# Editing a minibinder against a gamma-glutamylcyclotransferase AIG2-like protein

The target is a gamma-glutamylcyclotransferase AIG2-like domain-containing protein from Robiginitomaculum sp.

Target sequence: MNTVLFVYGTLAPGEENAHIMDGMVGEWHCAFVRGTRYDTGWGTHKKHPGFMPDENAAPIKGLVFISNDLPAHWTRLDKFEGENYQRVPIKAVMDNGEIIEAQIYRAV

Starting binder sequence: MDYEFLLNFIRSIRDIDPEAYVRALKNARRDVKRYGRNPKHRAEARRILREVDRLLEEAERES

All structures and binding outcomes here are computed predictions, not measurements.

## Ala28Leu

Ala28, in the binder's second helix, has no steady contact with the target. Taken on its own, Ala28Leu appears to favor binding in the prediction, and this candidate becomes the parent sequence, the basis for further edits.

The leucine makes no steady contact either, but the interface shifts. Binder residues Phe5, Leu6 and Ile16 gain contacts with target Glu55, Lys91 and Phe32, respectively. Binder Asn8 loses a backbone hydrogen bond to target Arg34, Asp17 its salt bridge to Lys61, and Ala20 its contact with Phe32. The benefit may be indirect, arising from how the helices settle.

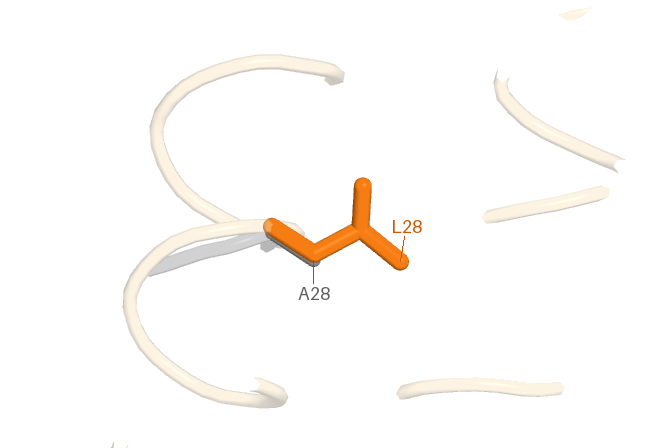
Ala28Leu, with the old binder laid onto the new pose, the old side chain gray and the new one orange; target residues, blue in close-ups, are too distant to appear. Here and below, any dashes link polar atoms that lie close in one sampled model; only those that persist from model to model count as bonds in the text.

## Phe9Trp + Arg23Asn

Phe9, in the binder's first helix, rests against target strand residues Phe32, Val33, Arg34 and Val93. Arg23, in the second helix, hydrogen-bonds to the backbone of target Asp95 and touches Asn96. According to the prediction, Phe9Trp + Arg23Asn makes the binder far worse at holding the target.

The candidate cannot be placed reliably. Tryptophan may be too bulky and asparagine too short, but their effects cannot be separated.

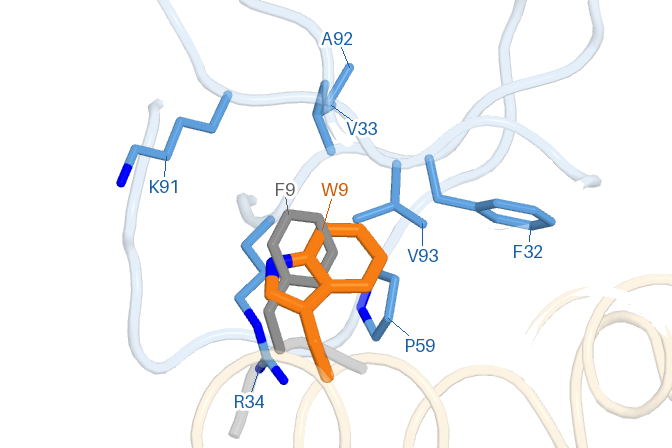
Phe9Trp, with target residues including Phe32, Val33, Arg34 and Val93.

## Ile16Thr

Binder Ile16, in the first helix, lies against target Phe32 and Pro59. Consider Ile16Thr, which tends to worsen predicted binding and is not kept.

Threonine retains Phe32 but loses Pro59. Elsewhere, binder Ile13 loses target Val93, while binder Phe9 gains Lys91. A smaller, more polar side chain probably covers the two nonpolar rings less well.

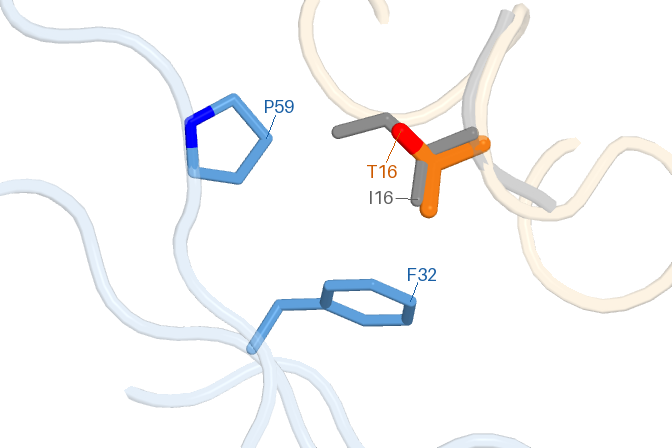
Ile16Thr, with target Phe32 and Pro59.

## Ala43Arg

Ala43, in the binder's third helix, makes no lasting contact with the target. Versus the parent sequence, Ala43Arg is predicted to bind about equally well, and alanine stays.

Arginine finds no steady partner either, suggesting that this position lies outside the interface.

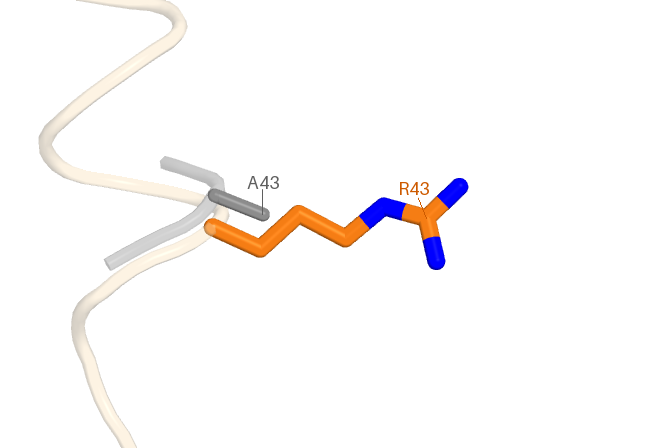
Ala43Arg, with no target residue near enough to draw.

## Ala20Tyr

Binder Ala20, in the second helix, touches Asp95 in a target loop. Taken on its own, Ala20Tyr appears to strongly disfavor binding in the model and is discarded.

No dependable binding arrangement emerges. Where even alanine reaches the target, there may be too little room for an aromatic ring.

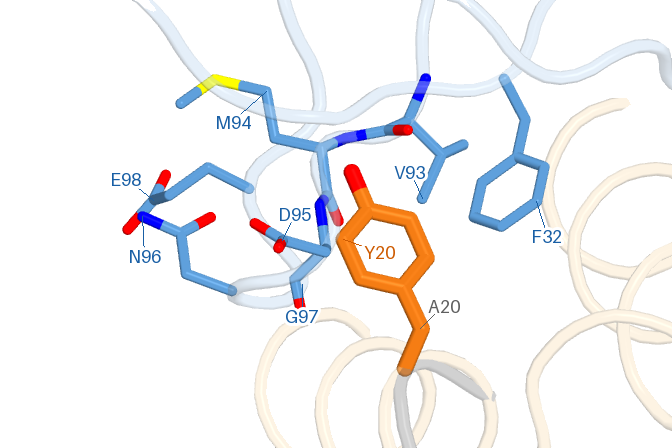
Ala20Tyr laid onto the parent's pose, with target residues including Phe32, Val93 and Asp95.

## Phe9Lys

The ring of binder Phe9 meets target Phe32, Val33, Arg34 and Val93. According to the prediction, Phe9Lys makes the binder much worse at holding the target.

The candidate's placement is uncertain. Lysine replaces a flat nonpolar surface with a flexible, charged chain, which probably suits this largely hydrophobic patch poorly.

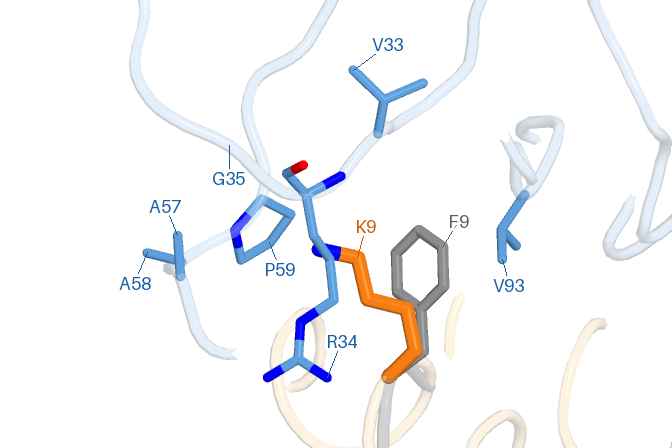
Phe9Lys laid onto the parent's pose, with target residues including Val33, Arg34, Pro59 and Val93.

## Phe9Arg

The parent still carries Phe9 against the same four target residues. Consider Phe9Arg, which sharply worsens predicted binding.

Again the complex is not reliably modelled. Arginine has a planar end group, but it is charged and costly to shield from water, so it likely cannot stand in for the ring.

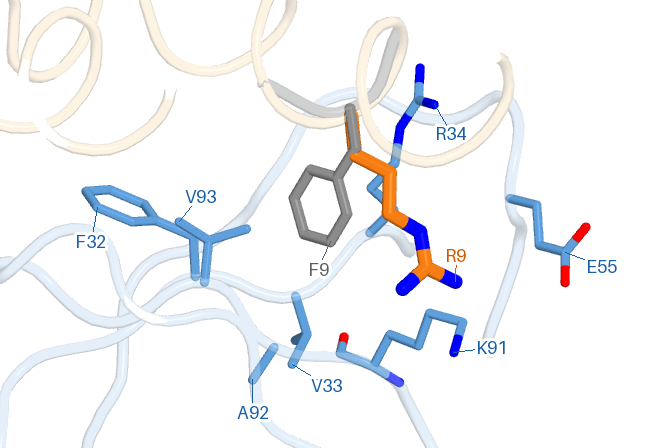
Phe9Arg laid onto the parent's pose, with target residues including Phe32, Arg34, Lys91 and Val93.

## Phe5Met

Binder Phe5, early in the first helix, contacts target Glu55 and Lys91. Versus the parent sequence, Phe5Met is predicted to bind better, and it is carried forward alongside Ala28Leu.

Methionine touches only Glu55, so added contact does not explain the gain. A flexible side chain may fit this charged edge more easily than a rigid ring.

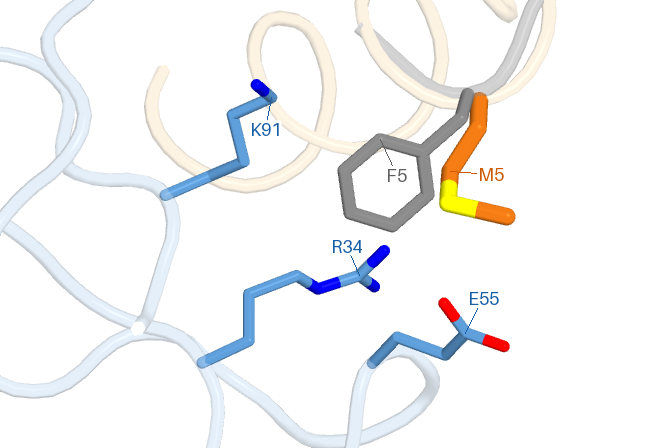
Phe5Met, with target Arg34, Glu55 and Lys91.

## Leu6Phe

Binder Leu6, also in the first helix, sits against target strand residues Lys91 and Ile99. Taken on its own, Leu6Phe appears to weigh heavily against predicted binding, so leucine stays.

Phenylalanine touches the same two residues, leaving the loss unexplained by contacts. Its larger ring may fit between them less comfortably.

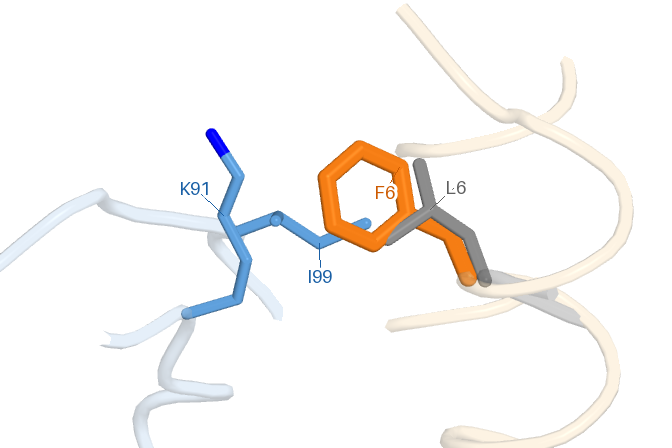
Leu6Phe, with target Lys91 and Ile99.

## Ile13Tyr + Asn27Lys

Ile13, in the binder's first helix, contacts target Phe32, Pro59 and Val93. Asn27, in the second, touches target Gly97 and hydrogen-bonds to its backbone. According to the prediction, Ile13Tyr + Asn27Lys leaves the binder far less able to hold the target.

The candidate has no trustworthy placement. Tyrosine could crowd the nonpolar patch, and lysine could forfeit the hydrogen bond; either or both may be responsible.

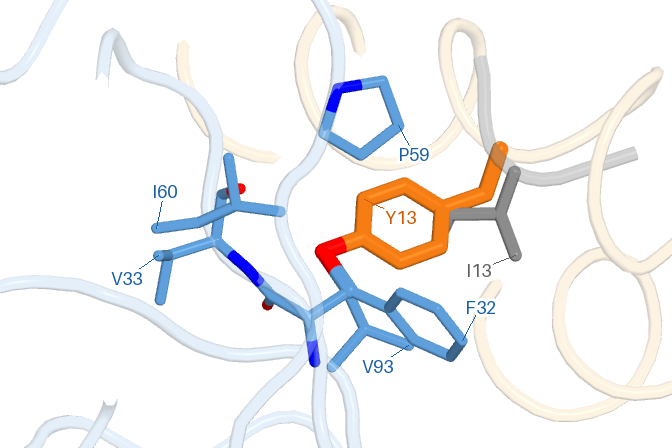
Ile13Tyr, with target residues including Phe32, Pro59 and Val93.

## Phe9Asp

In the current parent, binder Phe9 reaches target Lys91 and Ala92 as well as Phe32, Val33, Arg34 and Val93. Consider Phe9Asp, which greatly worsens computed binding.

How this candidate would sit is unresolved, despite the positive target residues nearby. With lysine, arginine and aspartate all faring badly, the site seems to need nonpolar coverage rather than charge of either sign.

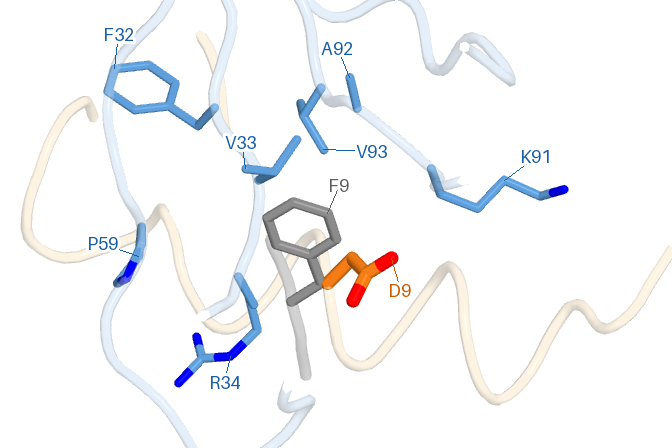
Phe9Asp, with target residues including Phe32, Arg34, Lys91 and Val93.

## Ile16Lys

Binder Ile16 still bridges target Phe32 and Pro59. Versus the parent sequence, Ile16Lys is expected to bind far worse.

The prediction yields no convincing complex. Together with the threonine result, this suggests that the two target rings favor a hydrophobic partner and tolerate charge especially poorly.

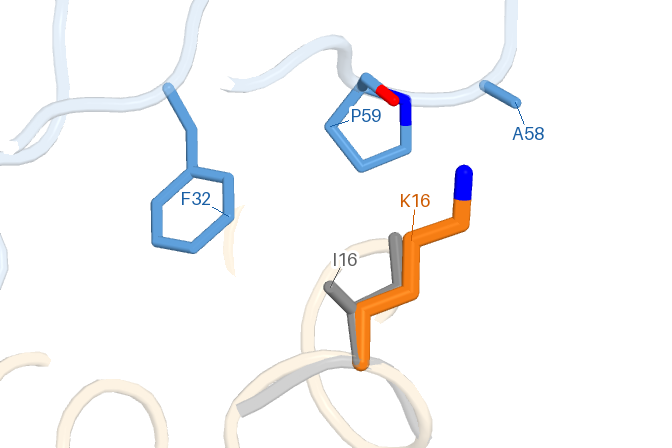
Ile16Lys laid onto the parent's pose, with target Phe32, Ala58 and Pro59.

## Arg23His

Binder Arg23 donates a hydrogen bond to the backbone of target Asp95 and lies along Asn96. Taken on its own, Arg23His appears to disfavor binding in the model and is set aside.

Histidine keeps the Asn96 contact but loses the hydrogen bond. It probably lacks the reach and flexibility that let arginine meet the loop's backbone.

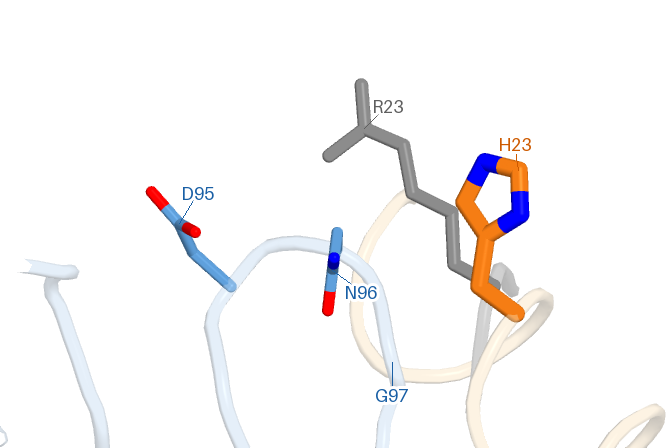
Arg23His, with target Asp95, Asn96 and Gly97.

## Ala20His

Binder Ala20 remains close against target Asp95. According to the prediction, Ala20His makes the binder far worse at holding the target.

As with tyrosine, the binder's position is left in doubt. Even this smaller ring may exceed the available space.

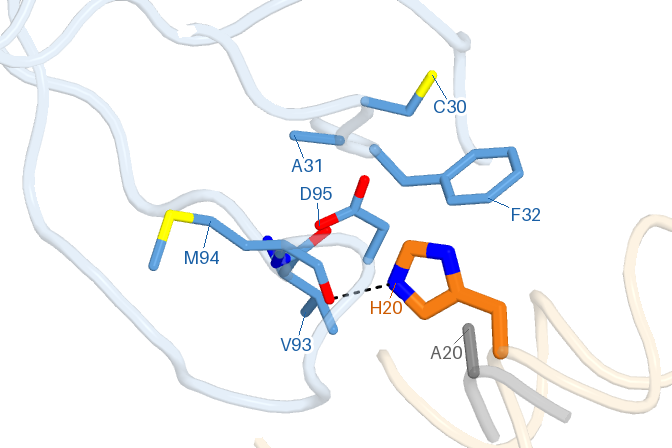
Ala20His, with target residues including Phe32, Val93, Met94 and Asp95.

## Leu6Val + Arg23Tyr

Binder Leu6 contacts target Lys91 and Ile99, while binder Arg23 engages Asp95 and Asn96. Consider Leu6Val + Arg23Tyr, which tends to worsen predicted binding; neither edit is retained.

Valine keeps both of leucine's partners. Tyrosine touches Asn96 but, like histidine, lacks the bond to the Asp95 backbone. That loss is a plausible cause, although valine may also contribute.

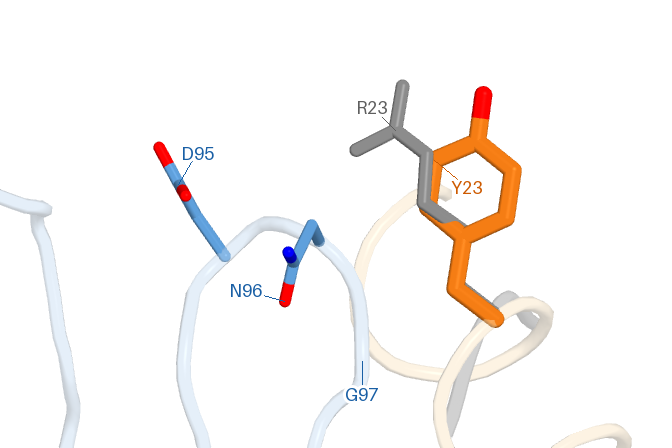
Arg23Tyr, with target Asp95, Asn96 and Gly97.

## Ala20Val

The methyl group of binder Ala20 has target Asp95 as its only steady partner. Versus the parent sequence, Ala20Val is predicted to bind better, and it joins Phe5Met and Ala28Leu in the new parent.

Valine keeps Asp95 and also reaches target Phe32. It seems to fill a small nonpolar gap that alanine leaves open and that the rings of tyrosine and histidine overfill.

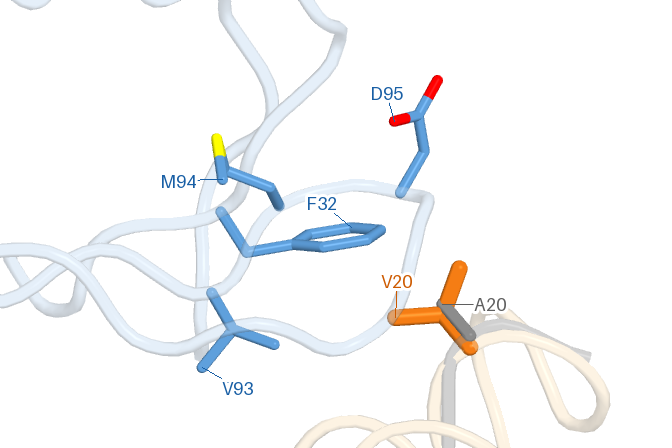
Ala20Val, with target Phe32, Val93, Met94 and Asp95.

## Ile10Val + Asn27Ser

Ile10, in the binder's first helix, only grazes target Ile99, and binder Asn27 hydrogen-bonds to the backbone of target Gly97. Taken together, Ile10Val + Asn27Ser appears to favor binding in the prediction, and both edits are kept.

Valine still brushes Ile99, and serine preserves the hydrogen bond, so the contacts do not explain the gain. Smaller side chains may let the helices seat more comfortably, but neither edit can be credited alone.

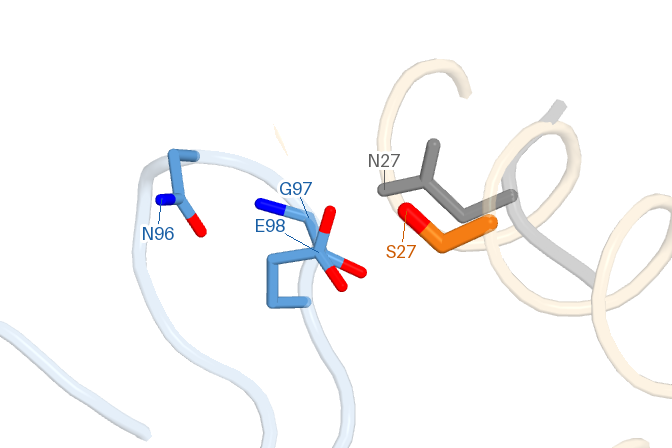
Asn27Ser, with target Asn96, Gly97 and Glu98.

## The resulting design

The best design carries Phe5Met + Ile10Val + Ala20Val + Asn27Ser + Ala28Leu. It is predicted to bind far better than the starting binder, with a confidently modelled interface.

Final binder sequence: MDYEMLLNFVRSIRDIDPEVYVRALKSLRRDVKRYGRNPKHRAEARRILREVDRLLEEAERES

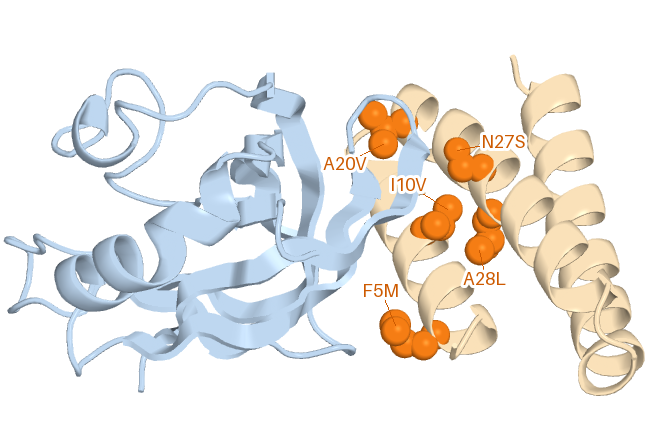
The whole final complex, with the target pale blue, the binder pale orange and side chains that differ from the start as orange spheres.

## What the predictions favor for this target

The predictions favor hydrophobic coverage of the target surface around Phe32, Val33, Pro59 and Val93. The binder supplies it from its first helix, with phenylalanine at position 9 and isoleucines at 13 and 16, and from its second with a compact valine at 20. At the margins, binder position 5 does better with methionine than phenylalanine, and position 6 with leucine than phenylalanine. Leucine is preferred to alanine at 28, where it touches target Ile99 in the final complex.

The target segment from Asp95 to Glu98 takes polar partners. Binder Arg23 reaches the Asp95 backbone, and the short Ser27 bonds to the Gly97 backbone. In the final model, binder Arg30 also forms a salt bridge with target Glu98, and binder Asn8 hydrogen-bonds to target Arg34, though neither position is varied.

The predictions argue against charge at binder position 9, polar or charged side chains at 16, aromatic rings at 6 and 20, and replacements at 23 that give up the backbone hydrogen bond.